Designing a minibinder against a Shewanella antitoxin domain

Our target was the Antitoxin Xre/MbcA/ParS-like toxin-binding domain-containing protein from Shewanella.

Target sequence: MSTAHTNYQELKNALKCFFSVEEQMYLIPILLSWAGNAEKAMFWFNHQKIPAFGGQTAKLVCENGNQTLFMEYIHSAELGGYA

Starting binder: MTEEERRELERLVREFERAILRADQEEQLRVVREIIALLRSLASRNGRPSRDFRRALRRARQIAAALELPEEAEEFGFNPEELIRFLRRVLRQQ

Every structure and outcome here was computed by a structural model, so the effects are plausible predictions that no experiment has checked.

We began with two swaps in the binder, R to E at position 40 and L to K at position 69. R40, in helix 2, hydrogen-bonded to the backbone of target A77, while L69, in a loop, lay against target A4 and Y8. Predicted affinity fell sharply. The model could not place this mutant reliably, so we kept the starting design as the current lead. Glutamate cannot donate arginine's hydrogen bond, and lysine brought charge to a nonpolar contact; either might have been responsible.

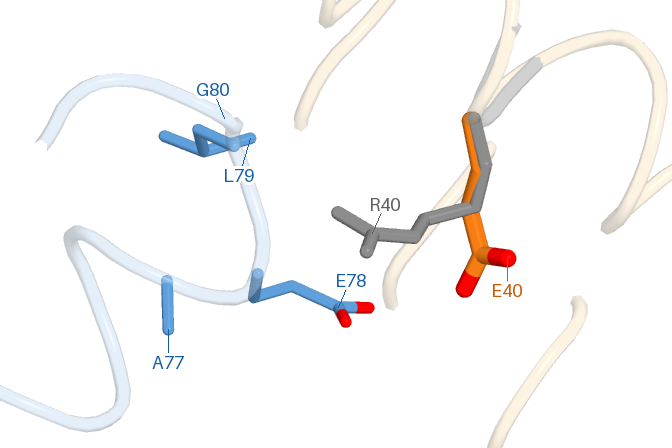
R to E at position 40, overlaid on the earlier pose near target A77, E78 and L79, with the old side chain gray, the new one orange and target residues blue. These views use one predicted model apiece and draw its polar contacts as dashes; the text goes by what most predictions agree on, which may be fewer bonds.

Next came E to Q at position 71, a loop residue that touched and hydrogen-bonded to target H5. The modelled interface was essentially unchanged, and the lead stayed. Glutamine made the same contacts, suggesting that the charge mattered little here.

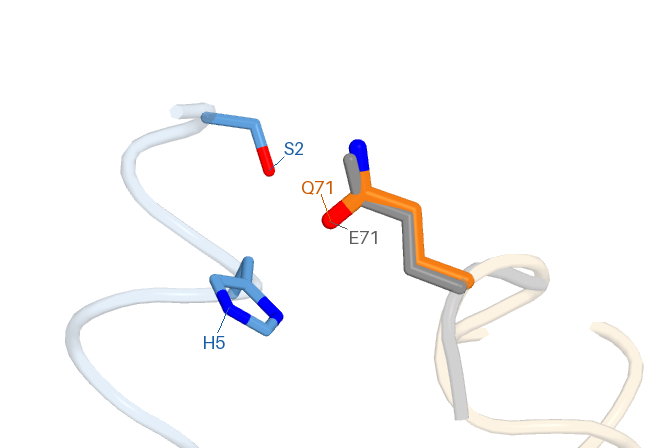
E to Q at position 71, with target S2 and H5.

Its neighbor was then swapped, E to R at position 72. The glutamate had hydrogen-bonded to target H5 and rested on Y8. This mutant was inferior by the score and was dropped. Arginine bonded to H5 and Q9, but it brought positive charge close to target K12, and binder E71 lost its hold on H5. Those costs probably outweighed the added bond.

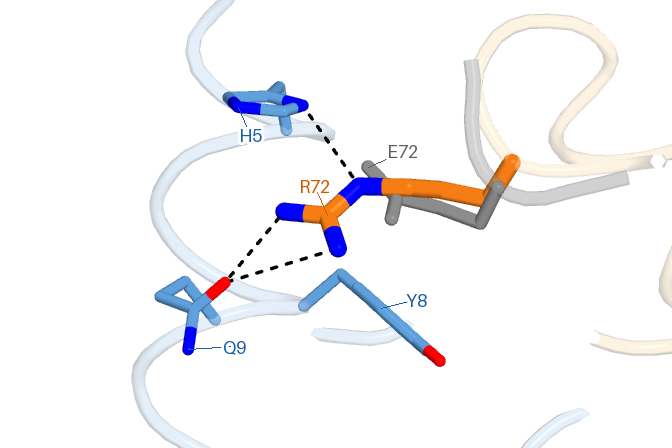
E to R at position 72, with target H5, Y8 and Q9.

The following mutant combined L to E at position 21, a helix 1 site with no lasting target contact, and E to D at position 72, beside target H5 and Y8. The modelled interface improved, and both swaps entered the current lead. D72 hydrogen-bonded to H5 and Q9 and lay against H5 and Y8. Binder E71 moved its hydrogen bonding from H5 to target S2, and binder E75 settled onto Y8. The shorter acid may have let the loop fit more closely, though we could not separate its effect from that of E21.

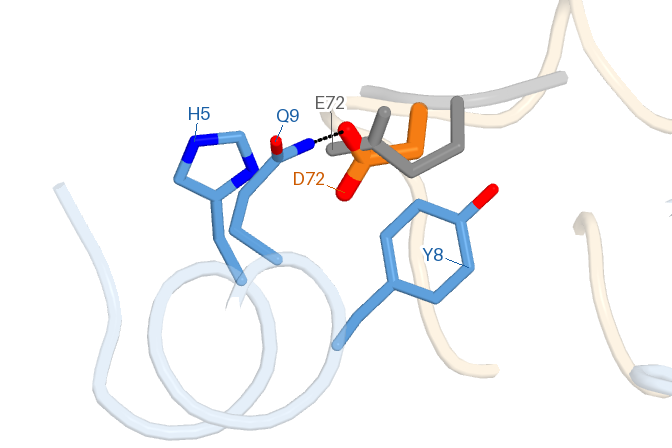
E to D at position 72, with target H5, Y8 and Q9.

We then tried L to M at position 57 and F to Y at position 76. In this lead L57, on helix 3, only grazed target E78 and L79, while the loop residue F76 sat against target Y8, I28 and P29. The pair was predicted to weaken binding and was not kept. M57 reached L79, and Y76 gained a hydrogen bond to Y8 and contact with M25 but left I28. A hydroxyl may have fitted poorly in that largely nonpolar patch, although the methionine could also have contributed.

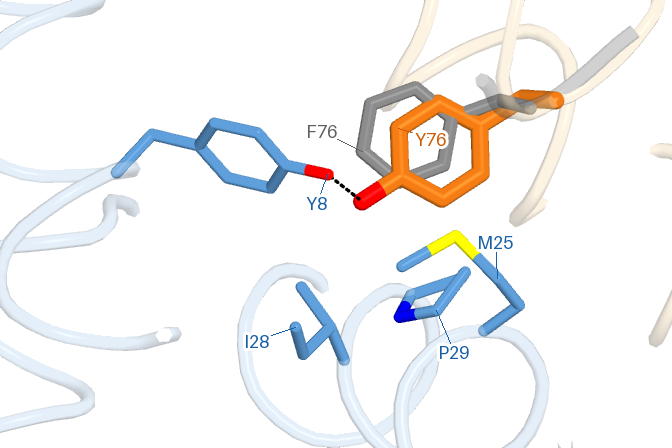
F to Y at position 76, with target Y8, M25, I28 and P29.

Another mutant carried A to N at position 65 and E to I at position 75. A65, on helix 3, just brushed target L32; E75, in the loop, touched and hydrogen-bonded to target Y8 and formed a salt bridge with K12. We got a design expected to be a much weaker binder, and set it aside. No dependable pose emerged. Isoleucine could make neither of the acid's polar interactions, and asparagine may have been too bulky at 65.

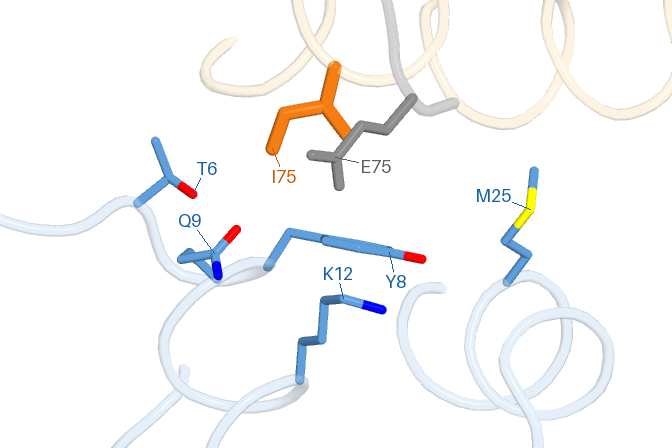
E to I at position 75, with target Y8, Q9, K12 and M25.

Then came E to L at position 68, where helix 3 made only glancing contact with target L32. Predicted affinity rose, and L68 joined the current lead. The leucine itself only skimmed target A4, L32 and G36. Elsewhere, binder R33 gained a hydrogen bond to the backbone of G36, and binder A43 lost contact with target L79. Removing a charge beside nonpolar surface may have helped, but the contacts gave no clear explanation.

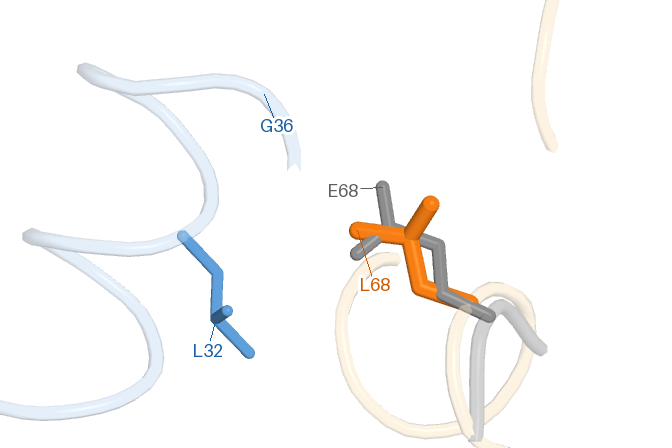
E to L at position 68, with target L32 and G36.

We next paired R to F at position 58 with E to D at position 75. R58, on helix 3, was hardly in contact with target Y26, and E75 held target Y8 and K12. The result was superior by the score, so both swaps were carried forward. F58 lay against Y26 and P29, while D75 preserved the glutamate's interactions. Binder L57 also gained contact with target E78, and binder R61 a hydrogen bond to target S33. An aromatic ring plausibly suited the tyrosine and proline surface, though this mutant alone could not assign the credit.

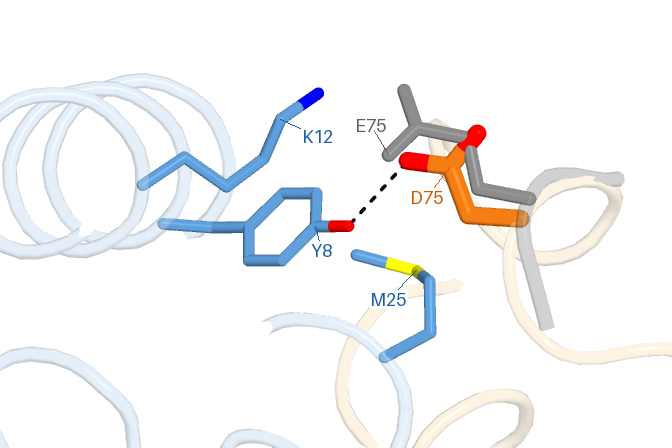
E to D at position 75, with target Y8, K12 and M25.

Two helix 3 swaps followed, L to F at position 57 and R to M at position 61. L57 touched target E78. R61 stretched across target P29, I30, S33 and E78, with a hydrogen bond to S33 and a salt bridge to E78. Predicted affinity held steady, as did the lead. F57 added contact with L79, and M61 kept the packing without the polar bonds. Binder R40 took up those bonds to S33 and E78, which may have compensated.

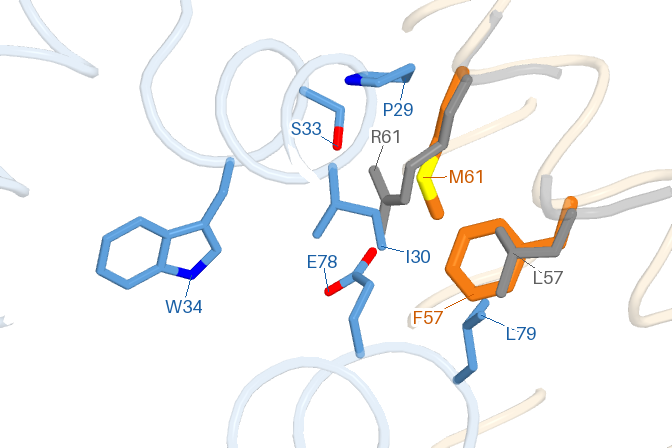
R to M at position 61 and L to F at position 57, with target P29, I30, S33, E78 and L79.

Our next mutant had R to Y at position 33 and D to K at position 72. Binder R33, in helix 2, bonded to the backbone of target G36, and D72 to target H5 and Q9. The modelled interface deteriorated badly, and we kept neither swap. Y33 contacted target S33 instead, bonding to its backbone. K72 still touched H5 and Y8 but made no hydrogen bonds, and neighboring loop contacts with target S2 and Y8 were lost. Together with the earlier arginine, this suggested that positive charge was unwelcome at 72, though Y33 may have shared the blame.

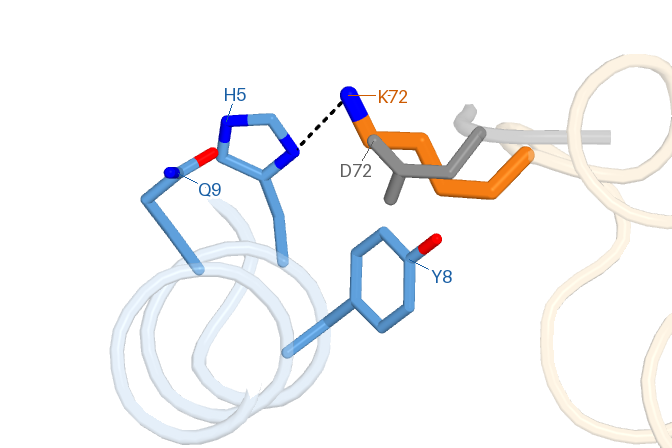
D to K at position 72, with target H5, Y8 and Q9.

We moved on to A to T at position 43 and F to A at position 76. A43, in helix 2, was by now back against target L79, and F76 covered target Y8, I28 and P29. These swaps were predicted to weaken binding greatly and were discarded. The model found no convincing placement. Losing the ring probably emptied an important hydrophobic contact, although threonine's part was not tested separately.

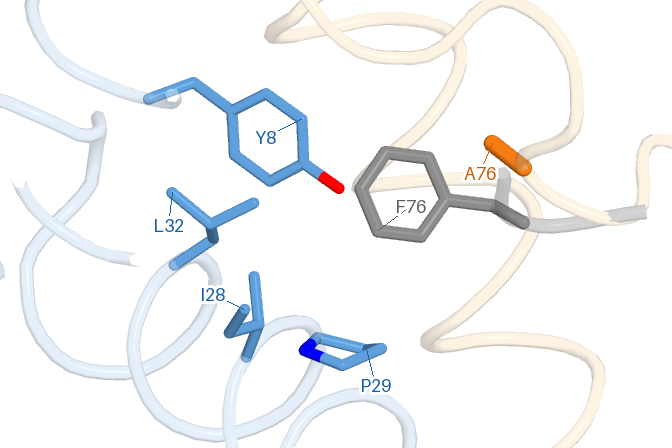
F to A at position 76, overlaid on the earlier pose near target Y8, I28 and P29.

Then we reversed an earlier swap, with D to E at position 75, the acid facing target Y8 and K12. By the score the two designs were about equal, and D75 stayed. Glutamate made the same interactions, so either length seemed to serve. That pointed to F58 as the likelier source of the earlier gain.

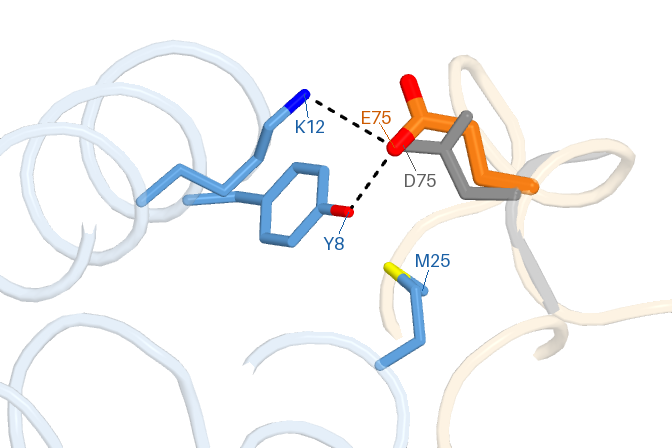
D to E at position 75, with target Y8, K12 and M25.

The next pair was Q to P at position 25 and L to Q at position 69. Binder Q25, in helix 2, had no persistent target contact, while L69 rested on target A4 and Y8. Predicted affinity fell, leaving the current lead in place. Q69 touched the same residues, and P25 stayed clear of the target. Glutamine may have made a poorer nonpolar partner, or proline may have disturbed its helix.

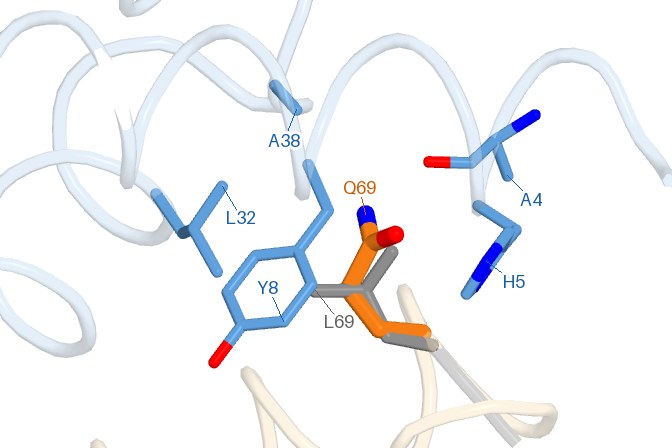
L to Q at position 69, with target A4, H5, Y8 and L32.

We also tried A to V at position 65, where the alanine now sat against target P29. The mutant was far inferior by the score and was rejected. Valine touched both P29 and L32, while binder R33 lost its bond to target G36. The contacts alone did not explain so large a drop. A branched side chain may have crowded a tight spot or strained helix 3.

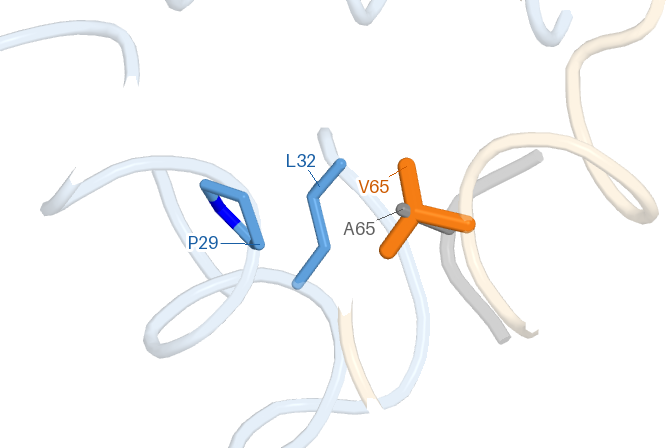
A to V at position 65, with target P29 and L32.

Another mutant joined F to S at position 58 with L to K at position 68. F58 lay on target Y26 and P29, and L68 skimmed target A4, L32 and G36. The modelled interface neither improved nor deteriorated appreciably, so the lead remained. S58 scarcely reached Y26, but K68 bonded to the backbone of G36 as binder R33 let go of it. Binder Q62 engaged target P29 and the M25 backbone, and binder R40 formed a salt bridge with target E78. These gains may have offset the missing ring.

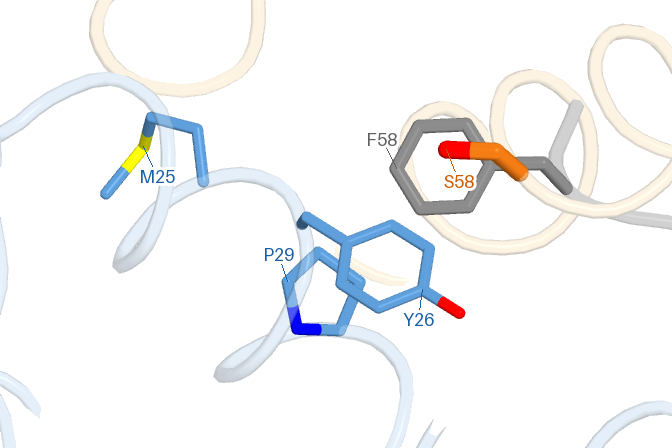
F to S at position 58, with target M25, Y26 and P29.

Next were R to M at position 48, a loop site with no regular target contact, and D to S at position 75, the partner of target Y8 and K12. This design was expected to be a weaker binder and was not adopted. M48 made no steady contact either, and S75 only brushed Y8 and M25. Losing the hydrogen bond and salt bridge was the likeliest cause, though an indirect effect of M48 remained possible.

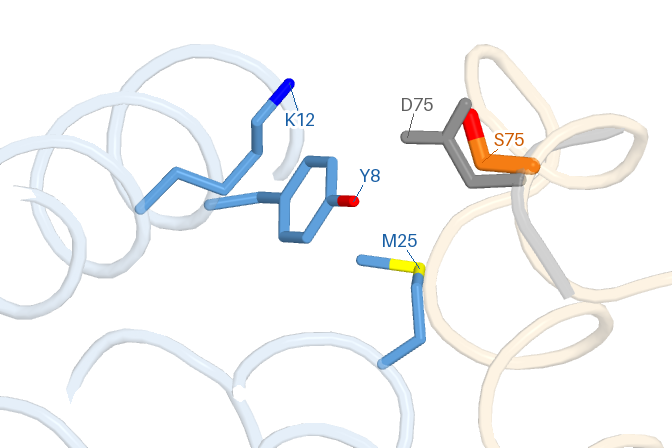
D to S at position 75, with target Y8, K12 and M25.

We then combined A to L at position 43, against target L79, with F to L at position 58, against target Y26 and P29. Predicted affinity hardly moved, and the lead was retained. L43 kept L79, while L58 touched only Y26. Binder Q62 again engaged P29 and the M25 backbone, and binder F76 reached M25, perhaps making up the difference. Binder R33 again lost its bond to target G36 with no net penalty, suggesting that this bond was dispensable.

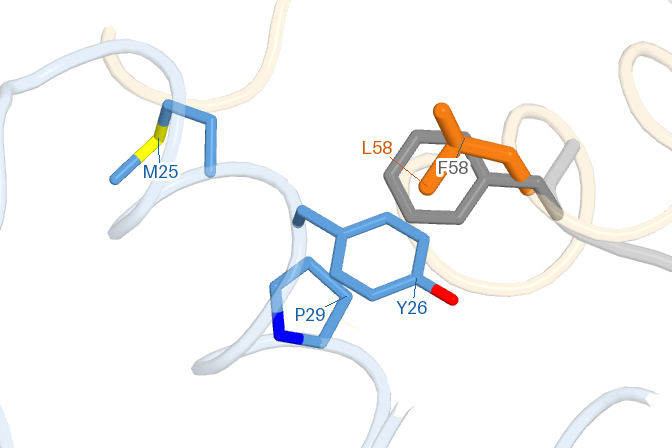
F to L at position 58, with target M25, Y26 and P29.

The best design overall was therefore the lead carrying L to E at position 21, R to F at 58, E to L at 68, and E to D at both 72 and 75. It was expected to be a much stronger binder than the starting design, and its interface was modelled with confidence.

Final binder: MTEEERRELERLVREFERAIERADQEEQLRVVREIIALLRSLASRNGRPSRDFRRALFRARQIAAALLLPEDAEDFGFNPEELIRFLRRVLRQQ

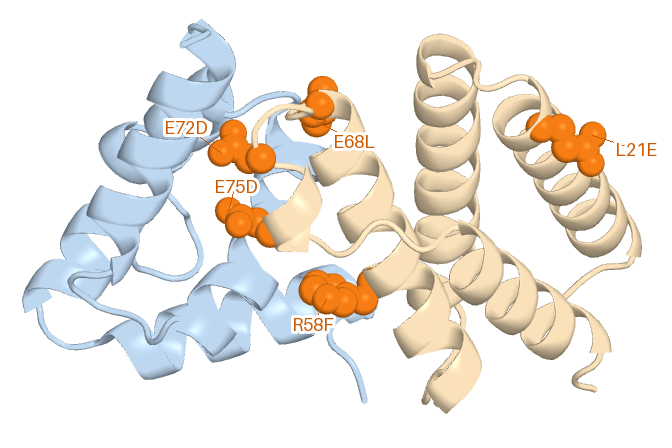
The whole final complex, with the target pale blue, the binder pale orange and the side chains that differ from the start as orange spheres.

So what did this target want? The predictions favored a binder loop that combined acids with nonpolar side chains. Aspartate at 72 reached target H5 and Q9, and either aspartate or glutamate at 75 held Y8 and K12. Leucine at 69 covered A4 and Y8, and phenylalanine at 76 covered Y8, I28 and P29. Position 71 accepted an amide as readily as an acid.

Along helix 3, the predictions favored a small alanine at 65 against target P29, and a long side chain at 61 spanning P29, I30, S33 and E78, with an arginine at 61 or 40 available to pair with E78. Phenylalanine at 58 and leucine at 68 came with gains, but could be replaced together when other contacts shifted. Around target L79, binder R54 supplied packing, and positions 43 and 57 tolerated larger hydrophobic residues in the pairs tried.

The clearest things to avoid, by these predictions, were positive charge at 72 and valine at 65. Designs also fared worse with an acid at 40, a polar residue at 69, no acid at 75, or tyrosine or alanine at 76, although each of those swaps came with a partner and so is a less certain warning.